Researcher: The target is the ATP synthase epsilon chain from Orientia, or possibly one domain of it. Its sequence is: MKPINSTTLIVKILALEKIIYNNNTVDMLVLPGLEGVLAVLPQHLPMLVVLKFGIVEVHYNDRNIDRFTISGGIVKVDSQVVDIISMFAMNCTHIDGLKIKAKIEEINAVTSSKQSTLLQEEHKFLIANLELLS

The binder is a nanobody, and it starts as: QVQLQESGGGLVQAGGSLRLSCAAAGRTDSILSMGWFRQAPGKEREFVGTMFWSRGATYYADSVKGRFIISRDNAKNTVYLQMNSLKPEDTAVYYCAAAASYRIGESAYRYWGQGTQVTVSS

Backbone model:
């Protein structure tokens, strides 16, 4: 079992300013960068990367992988600390297609003139997630 | 510059295994990852998997996860592709590639080998 030390990343995923994921045993992070898929490993130089809609893979404890869809955003890498900041994020291993469809139906029931920009963007994100499931 | 040489290709029956090797020579100190792509006749070249040199972390295409294993020999600047449970669909020319970045897309790989043919018969 690998001990927690300076050879791992500390990864947080923040969606709408809420921490939805926190893992300090990460061996490698794979990100949907705007210019293409990239990896972040421990001892990476500081950087800021723009993200597009896609899948974040968190590889930890040698063989474990957690996957999230994100709506885009940014990733800030500073030493071992990696913050992924997005408007929407969803754990792919726990996606429930029925819950996604129900939420889409709730949004559709709101007249288009009353839908906030945030609700409209959530709608797009949810539809994109259903397309990944199919 | 960096020169890559693949070896180990050949003919194998479905369900069998092959091990490919890729030796790197030249100015290899800037290489951050070495990996494998493949191209079947009439198809576009596709990513198979890569190893990031600093820590040996690997990343694989979904189509080969669990069947293909990338390993290395640091003393020889060599990366290996152990291909297990081979299927006819794995038939392709396999290319070794190296990148001076942590990007995974094909355009990130600046150095390419000549390719080695792998044929899987049913």
């Amino acid at each position: 079992m690998k001990p927690i030390n300076s050879t791992t990343l500390i990864v947080k995923i923040l969606a709408l300013e809420k921490i939805i994921y926190n893992n300090n045993t990460v061996d490698m992070l794979v990100l949907p960068g705007l210019e293409g898929v990239l990896a972040v490993l421990p001892q990476h130089l500081p950087m800021l990367v723009v993200l597009k809609f896609g899948i974040v893979e968190v590889h930890y404890n040698d063989r474990n992988i957690d996957r999230f869809t994100i709506s885009g955003g940014i990733v800030k890498v500073d030493s071992q600390v990696v913050d992924i900041i997005s408007m929407f994020a969803m754990n792919c291993t726990h996606i429930d297609g029925l819950k996604i469809k129900a939420k889409i139906e709730e949004i559709n029931a709101v007249t288009s003139s009353k839908q906030s920009t945030l609700l409209q963007e959530e709608h797009k994100f949810l539809i994109a997630n259903l397309e990944l499931l199919s | 510059q960096v020169q890559l040489q693949e070896s180990g290709g050949g003919l194998v029956q479905a369900g069998g295994s092959l091990r490919l090797s890729c030796a790197a020579a030249g100015r290899t100190d800037s290489i951050l990852s070495m990996g494998w792509f493949r191209q079947a006749p009439g198809k576009e070249r596709e990513f198979v998997g890569t190893m990031f040199w600093s820590r040996g972390a690997t990343y694989y295409a979904d189509s080969v996860k669990g069947r293909f294993i990338i390993s290395r020999d640091n003393a020889k600047n060599t990366v290996y592709l152990q291909m297990n449970s081979l299927k006819p669909e794995d038939t392709a020319v396999y290319y070794c590639a190296a990148a001076a970045s942590y990007r995974i897309g094909e355009s990130a790989y600046r150095y390419w080998g000549q390719g080695t043919q792998v044929t899987v018969s049913s």

Where does it sit?

Modeller: On a patch of strands and loops. Its CDR2 loop covers the target's largely hydrophobic Met28, Val30, Ala39 and Leu41, while CDR3 forms backbone hydrogen bonds with the target's Val37 and Ala39. Numbering is sequential along each chain, with no antibody scheme. Every structure and binding effect here is computed, not measured.

Researcher: Take F52I+R103Y. Binder Phe52, in CDR2, rests on target Met28, Ala39 and Leu41, and Arg103, in CDR3, only grazes Glu35, Val37 and Leu38. Is binding tighter or looser?

Modeller: Looser, by prediction, so the starting design remains the parent sequence, the best so far. Tyr103 settles against target Glu35, Gly36 and Leu38, but Ile52 reaches only Leu41, and binder Tyr102 loses packing against Ala39 and Leu41. The smaller residue may underfill the patch, though the mutations aren't tested separately.

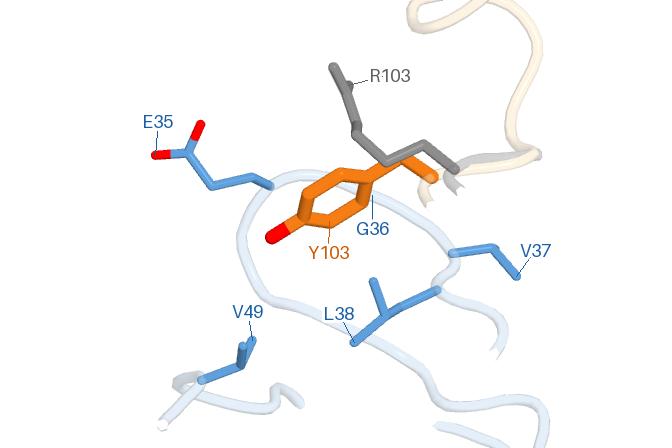
R103Y, with the old side chain gray, the new one orange, and target Glu35, Gly36, Val37, Leu38 and Val49 blue. Only one of the repeated predictions is pictured each time, with dashes for its possible hydrogen bonds; a bond that most other predictions lack is treated as absent in the text.

Researcher: Binder Arg55, in CDR2, lies against target Thr7, Leu41 and Pro42. Is R55M an improvement?

Modeller: No, it's a predicted step backward. Met55 keeps only Thr7. Losing hold of the target's Leu41 and Pro42 loop probably accounts for that.

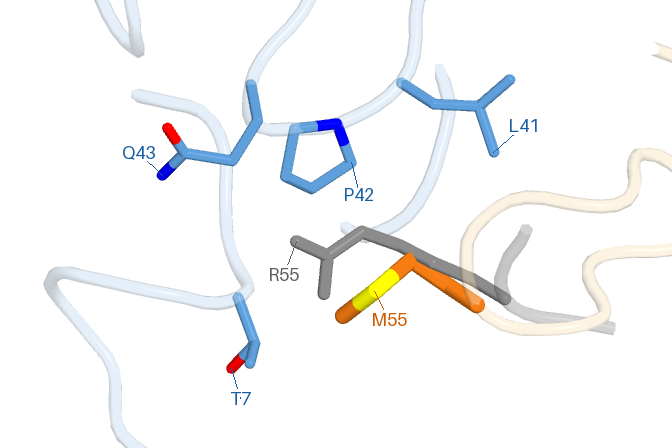
R55M beside target Thr7, Leu41, Pro42 and Gln43.

Researcher: Binder Ile104, in CDR3, touches target Val37 and shares a backbone hydrogen bond with it. What is the impact of I104M?

Modeller: Negligible in the prediction, so the parent sequence stands. Met104 shifts its side-chain contact to target Val30 and keeps the backbone bond. It appears to trade one hydrophobic contact for a similar one.

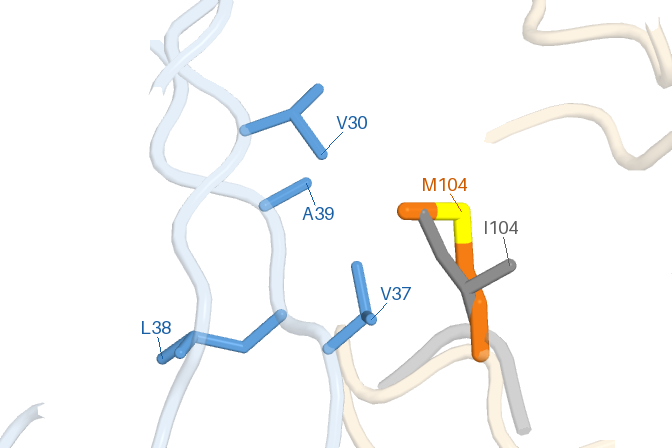
I104M with target Val30, Val37, Leu38 and Ala39.

Researcher: Does F52H, replacing the binder's ring over target Met28, Ala39 and Leu41, tighten or loosen binding?

Modeller: Predicted binding is far looser, with no dependable placement on the target. Histidine is smaller and more polar than phenylalanine, and burying its nitrogens among nonpolar groups is probably costly.

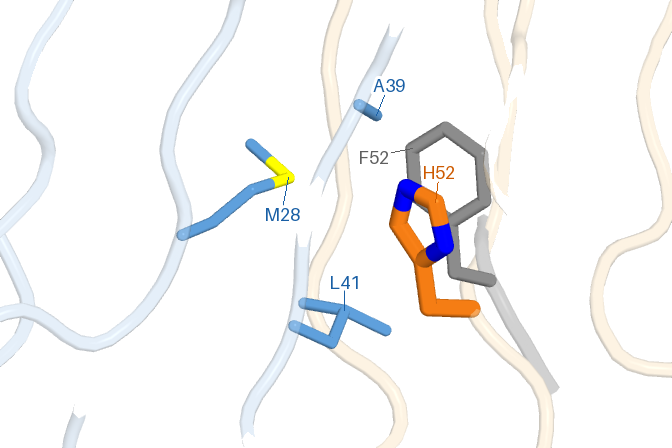
F52H near target Met28, Ala39 and Leu41.

Researcher: R55Y+A57G changes binder Arg55, against target Thr7, Leu41 and Pro42, and Ala57, which touches Met28 from CDR2. Does it improve on the parent sequence?

Modeller: No, it's a large computed setback, and the binding position is uncertain. Glycine removes the methyl that meets Met28 and may loosen CDR2, while a rigid tyrosine may fit poorly by Pro42. Either or both could be responsible.

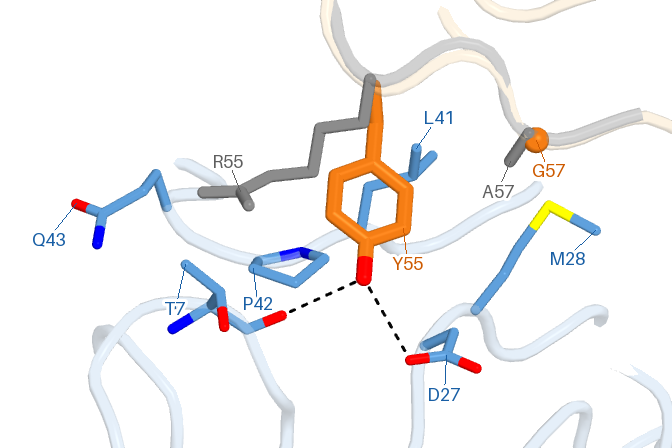
R55Y+A57G with target Thr7, Asp27, Met28, Leu41, Pro42 and Gln43.

Researcher: Binder Tyr59, also in CDR2, leans on target Val30. How would you describe the effect of Y59E?

Modeller: Strongly negative, most likely, and the modelled complex is unreliable. Glutamate removes the ring from a hydrophobic contact and would bring a negative charge near the target's Glu57, both plausible penalties.

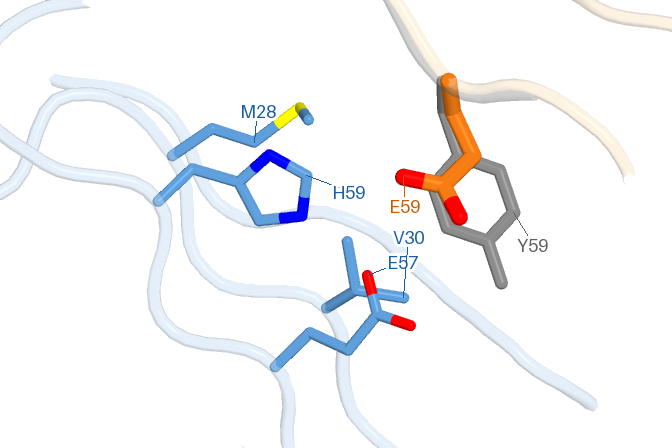
Y59E, laid onto the parent sequence's pose, with target Met28, Val30, Glu57 and His59.

Researcher: Binder Tyr102, in CDR3, hydrogen-bonds backbone to backbone with target Ala39 and nestles against Ala39, Leu41 and His44. Arg103 brushes Glu35, Val37 and Leu38. Is Y102F+R103G tighter or looser?

Modeller: Much looser in the model, with no clear docking arrangement. Glycine may make CDR3 too flexible between its backbone anchors, or the tyrosine hydroxyl may matter. This candidate can't separate those explanations.

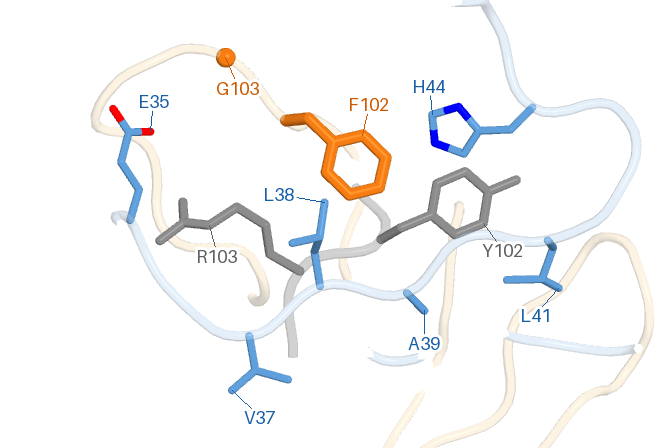
Y102F+R103G, overlaid on the parent sequence's pose, with target Glu35, Val37, Leu38, Ala39, Leu41 and His44.

Researcher: F52I+G105T alters binder Phe52, over target Met28, Ala39 and Leu41, and Gly105, a CDR3 residue that skims Val37. Is that an advance?

Modeller: No, it's predicted to be far worse, and its placement can't be trusted. Both candidates with Ile52 lose ground, which casts suspicion on removing the ring. Threonine could also crowd Val37 or strain a backbone shape that glycine allows.

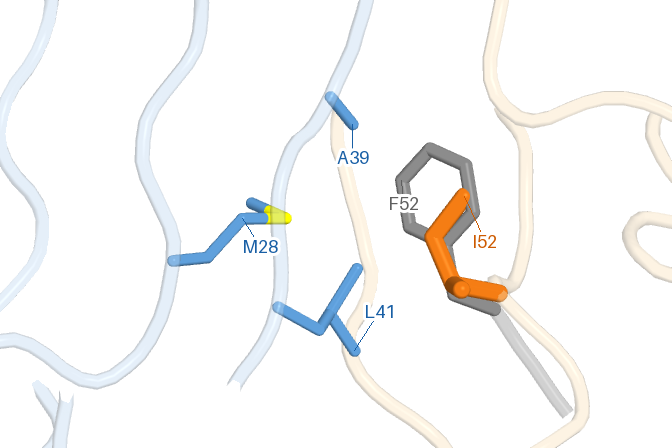
F52I with target Met28, Ala39 and Leu41.

Researcher: Binder Ala57 contacts just target Met28. What impact does A57R have?

Modeller: Positive, most likely, and this becomes the parent sequence. Arg57 forms a salt bridge with target Asp27, hydrogen-bonds to His59, and lies along Met28 and Leu41. Binder Tyr59 also gains packing against target Met28 and His59 and a hydrogen bond to Glu57. Arginine seems to suit this spot because its carbon chain covers nonpolar surface while its charged tip reaches the polar rim.

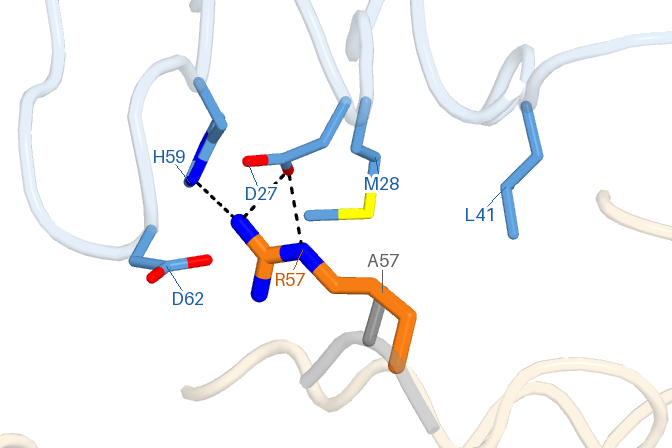
A57R among target Asp27, Met28, Leu41, His59 and Asp62.

Researcher: Binder Tyr59 now touches target Met28, Val30, Glu57 and His59, and hydrogen-bonds to Glu57. Does Y59N bind more tightly or more loosely than the new parent sequence?

Modeller: Far more loosely, as computed, with no convincing bound arrangement. Asparagine can form hydrogen bonds, but is probably too short and polar to replace the ring across Met28 and Val30.

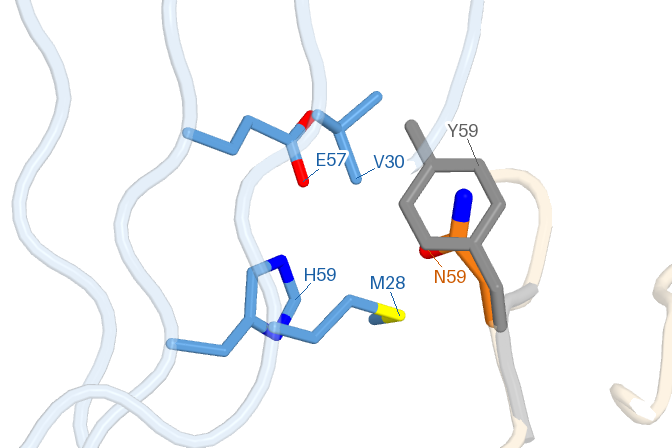
Y59N, superimposed on the parent sequence's pose, with target Met28, Val30, Glu57 and His59.

Researcher: Y59F removes only the hydroxyl through which that tyrosine bonds to target Glu57. Is it an improvement?

Modeller: No, it's an expected step back, though milder than with asparagine. Phe59 still covers target Met28 and Val30, but loses the hydrogen bond and its contact with Glu57 and His59. The ring apparently holds the binder in place, and the hydroxyl adds to its grip.

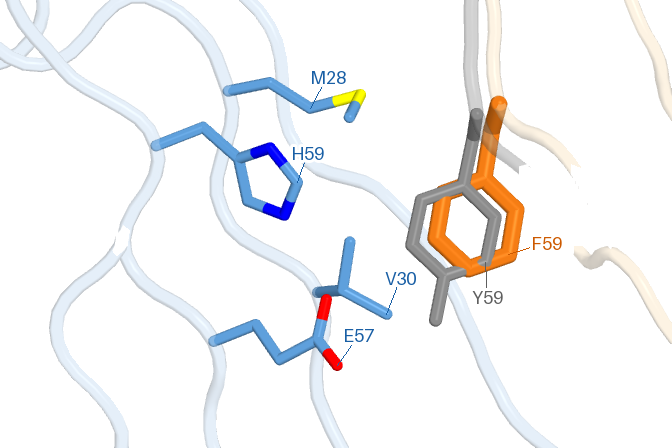
Y59F facing target Met28, Val30, Glu57 and His59.

Researcher: F52Y adds a hydroxyl to the binder's ring on target Met28, Ala39 and Leu41. What is its effect?

Modeller: Very negative, most likely, and the prediction leaves its position in doubt. The hydroxyl may lack room or a hydrogen-bond partner. Along with the histidine and isoleucine results, that suggests a snug, nonpolar site suited to phenylalanine.

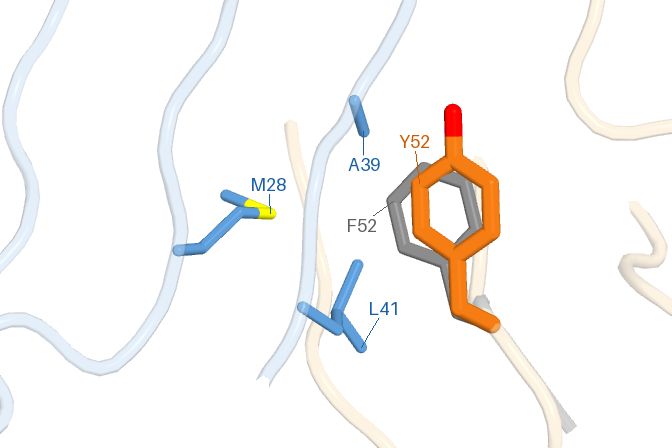
F52Y, placed on the parent sequence's pose, with target Met28, Ala39 and Leu41.

Researcher: Binder Ser54, in CDR2, has no lasting target contact, while Ile104 touches Val37 and bonds to its backbone. Is S54R+I104L tighter or looser?

Modeller: Tighter, by prediction, so both mutations enter the parent sequence. Arg54 finds no steady partner either, and Leu104 meets target Val37 just as isoleucine does. The contacts don't explain the gain, and neither mutation can be credited alone.

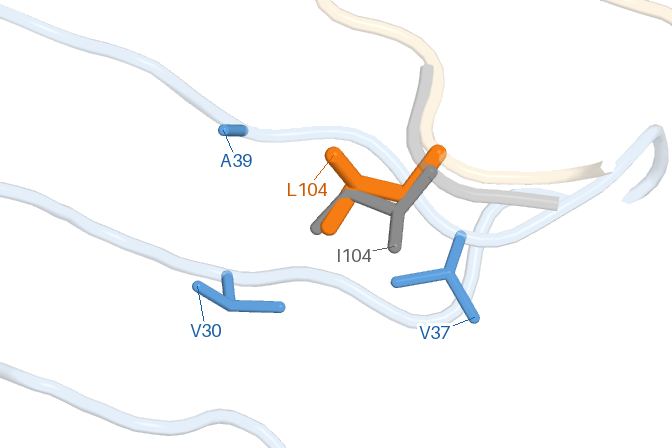
I104L beside target Val30, Val37 and Ala39.

Researcher: Binder Arg55 now lies on target Leu41 and Pro42, and hydrogen-bonds to Gln43 and the backbones of Ser6 and Pro42. Arg103 lightly touches the stretch from Glu35 to Leu38. Does R55Q+R103Y improve on that?

Modeller: Yes, it's a predicted improvement, and both are carried forward. Gln55 gives up the bonds to Ser6 and Gln43 but, unlike methionine, keeps the Leu41 contact and bonds to Pro42's backbone. Tyr103 lies against target Glu35, Gly36 and Leu38, where its flat ring may fit better than a flexible arginine. The credit can't be divided, but the result suggests that F52I is the liability in F52I+R103Y.

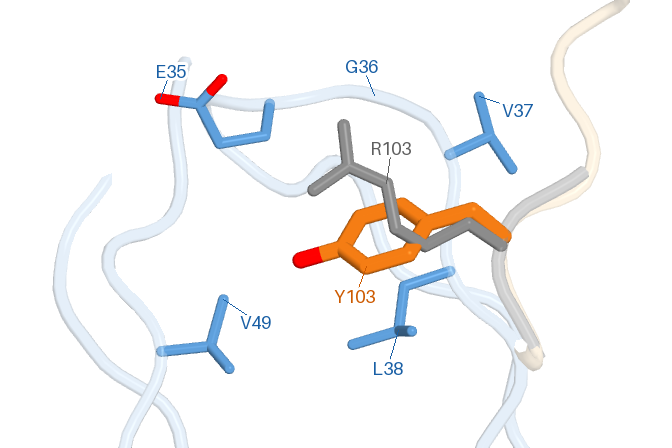
R103Y alongside target Glu35, Gly36, Val37, Leu38 and Val49.

Researcher: Binder Ala100, in CDR3, makes no consistent target contact. How does A100N affect binding?

Modeller: Negligibly, most likely, so it isn't kept. Asn100 doesn't engage the target either, which presumably leaves its amide nothing to contribute.

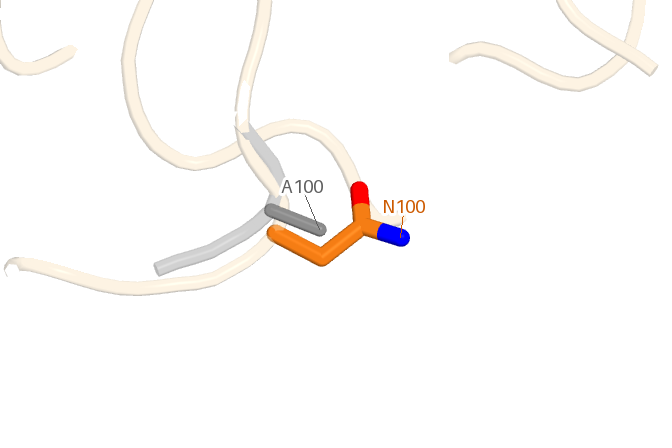
A100N, with no target residue close enough to draw.

Researcher: Binder Asp29, in CDR1, also lacks a steady target contact. Is D29S tighter or looser?

Modeller: Neither; it's predicted to bind about as well, and the parent sequence is unchanged. Ser29 also stays off the target, so the lost charge is probably too distant to matter.

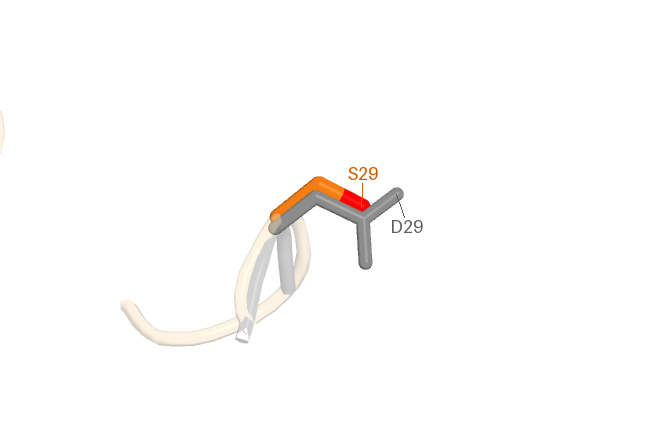
D29S, with no target residue near enough to show.

Researcher: Which design is best overall?

Modeller: The one carrying S54R+R55Q+A57R+R103Y+I104L. It's predicted to bind far better than the start, with a confidently modelled interface. Its sequence is: QVQLQESGGGLVQAGGSLRLSCAAAGRTDSILSMGWFRQAPGKEREFVGTMFWRQGRTYYADSVKGRFIISRDNAKNTVYLQMNSLKPEDTAVYYCAAAASYYLGESAYRYWGQGTQVTVSS

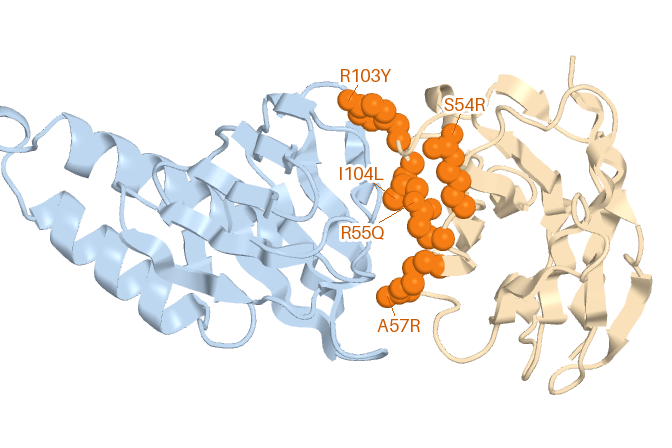
The whole final complex, with the target pale blue, the binder pale orange, and side chains that differ from the start as orange spheres.

Researcher: So what does this target want from a binder?

Modeller: The predictions favor a nonpolar center with well-matched polar contacts around it. In the binder's CDR2, that means phenylalanine at 52 over target Met28, Ala39 and Leu41; arginine at 57 reaching Asp27 and His59; and tyrosine at 59, with its ring on Met28 and Val30 and its hydroxyl on Glu57. Position 55 does well with a flexible polar side chain, such as glutamine, that holds Leu41 and Pro42.

In CDR3, they favor keeping the backbone bonds from binder Tyr102 to target Ala39 and from position 104 to Val37. A hydrophobic residue suits 104. Leucine there and tyrosine at 103 belong to the best design, though each gain comes with a partner mutation.

They disfavor smaller or more polar residues at binder position 52, losing the ring or hydroxyl at 59, and methionine at 55. Glycine at 57 or 103 and threonine at 105 are suspect, though seen only in pairs. The mutations at 29 and 100, away from the target, make little predicted difference.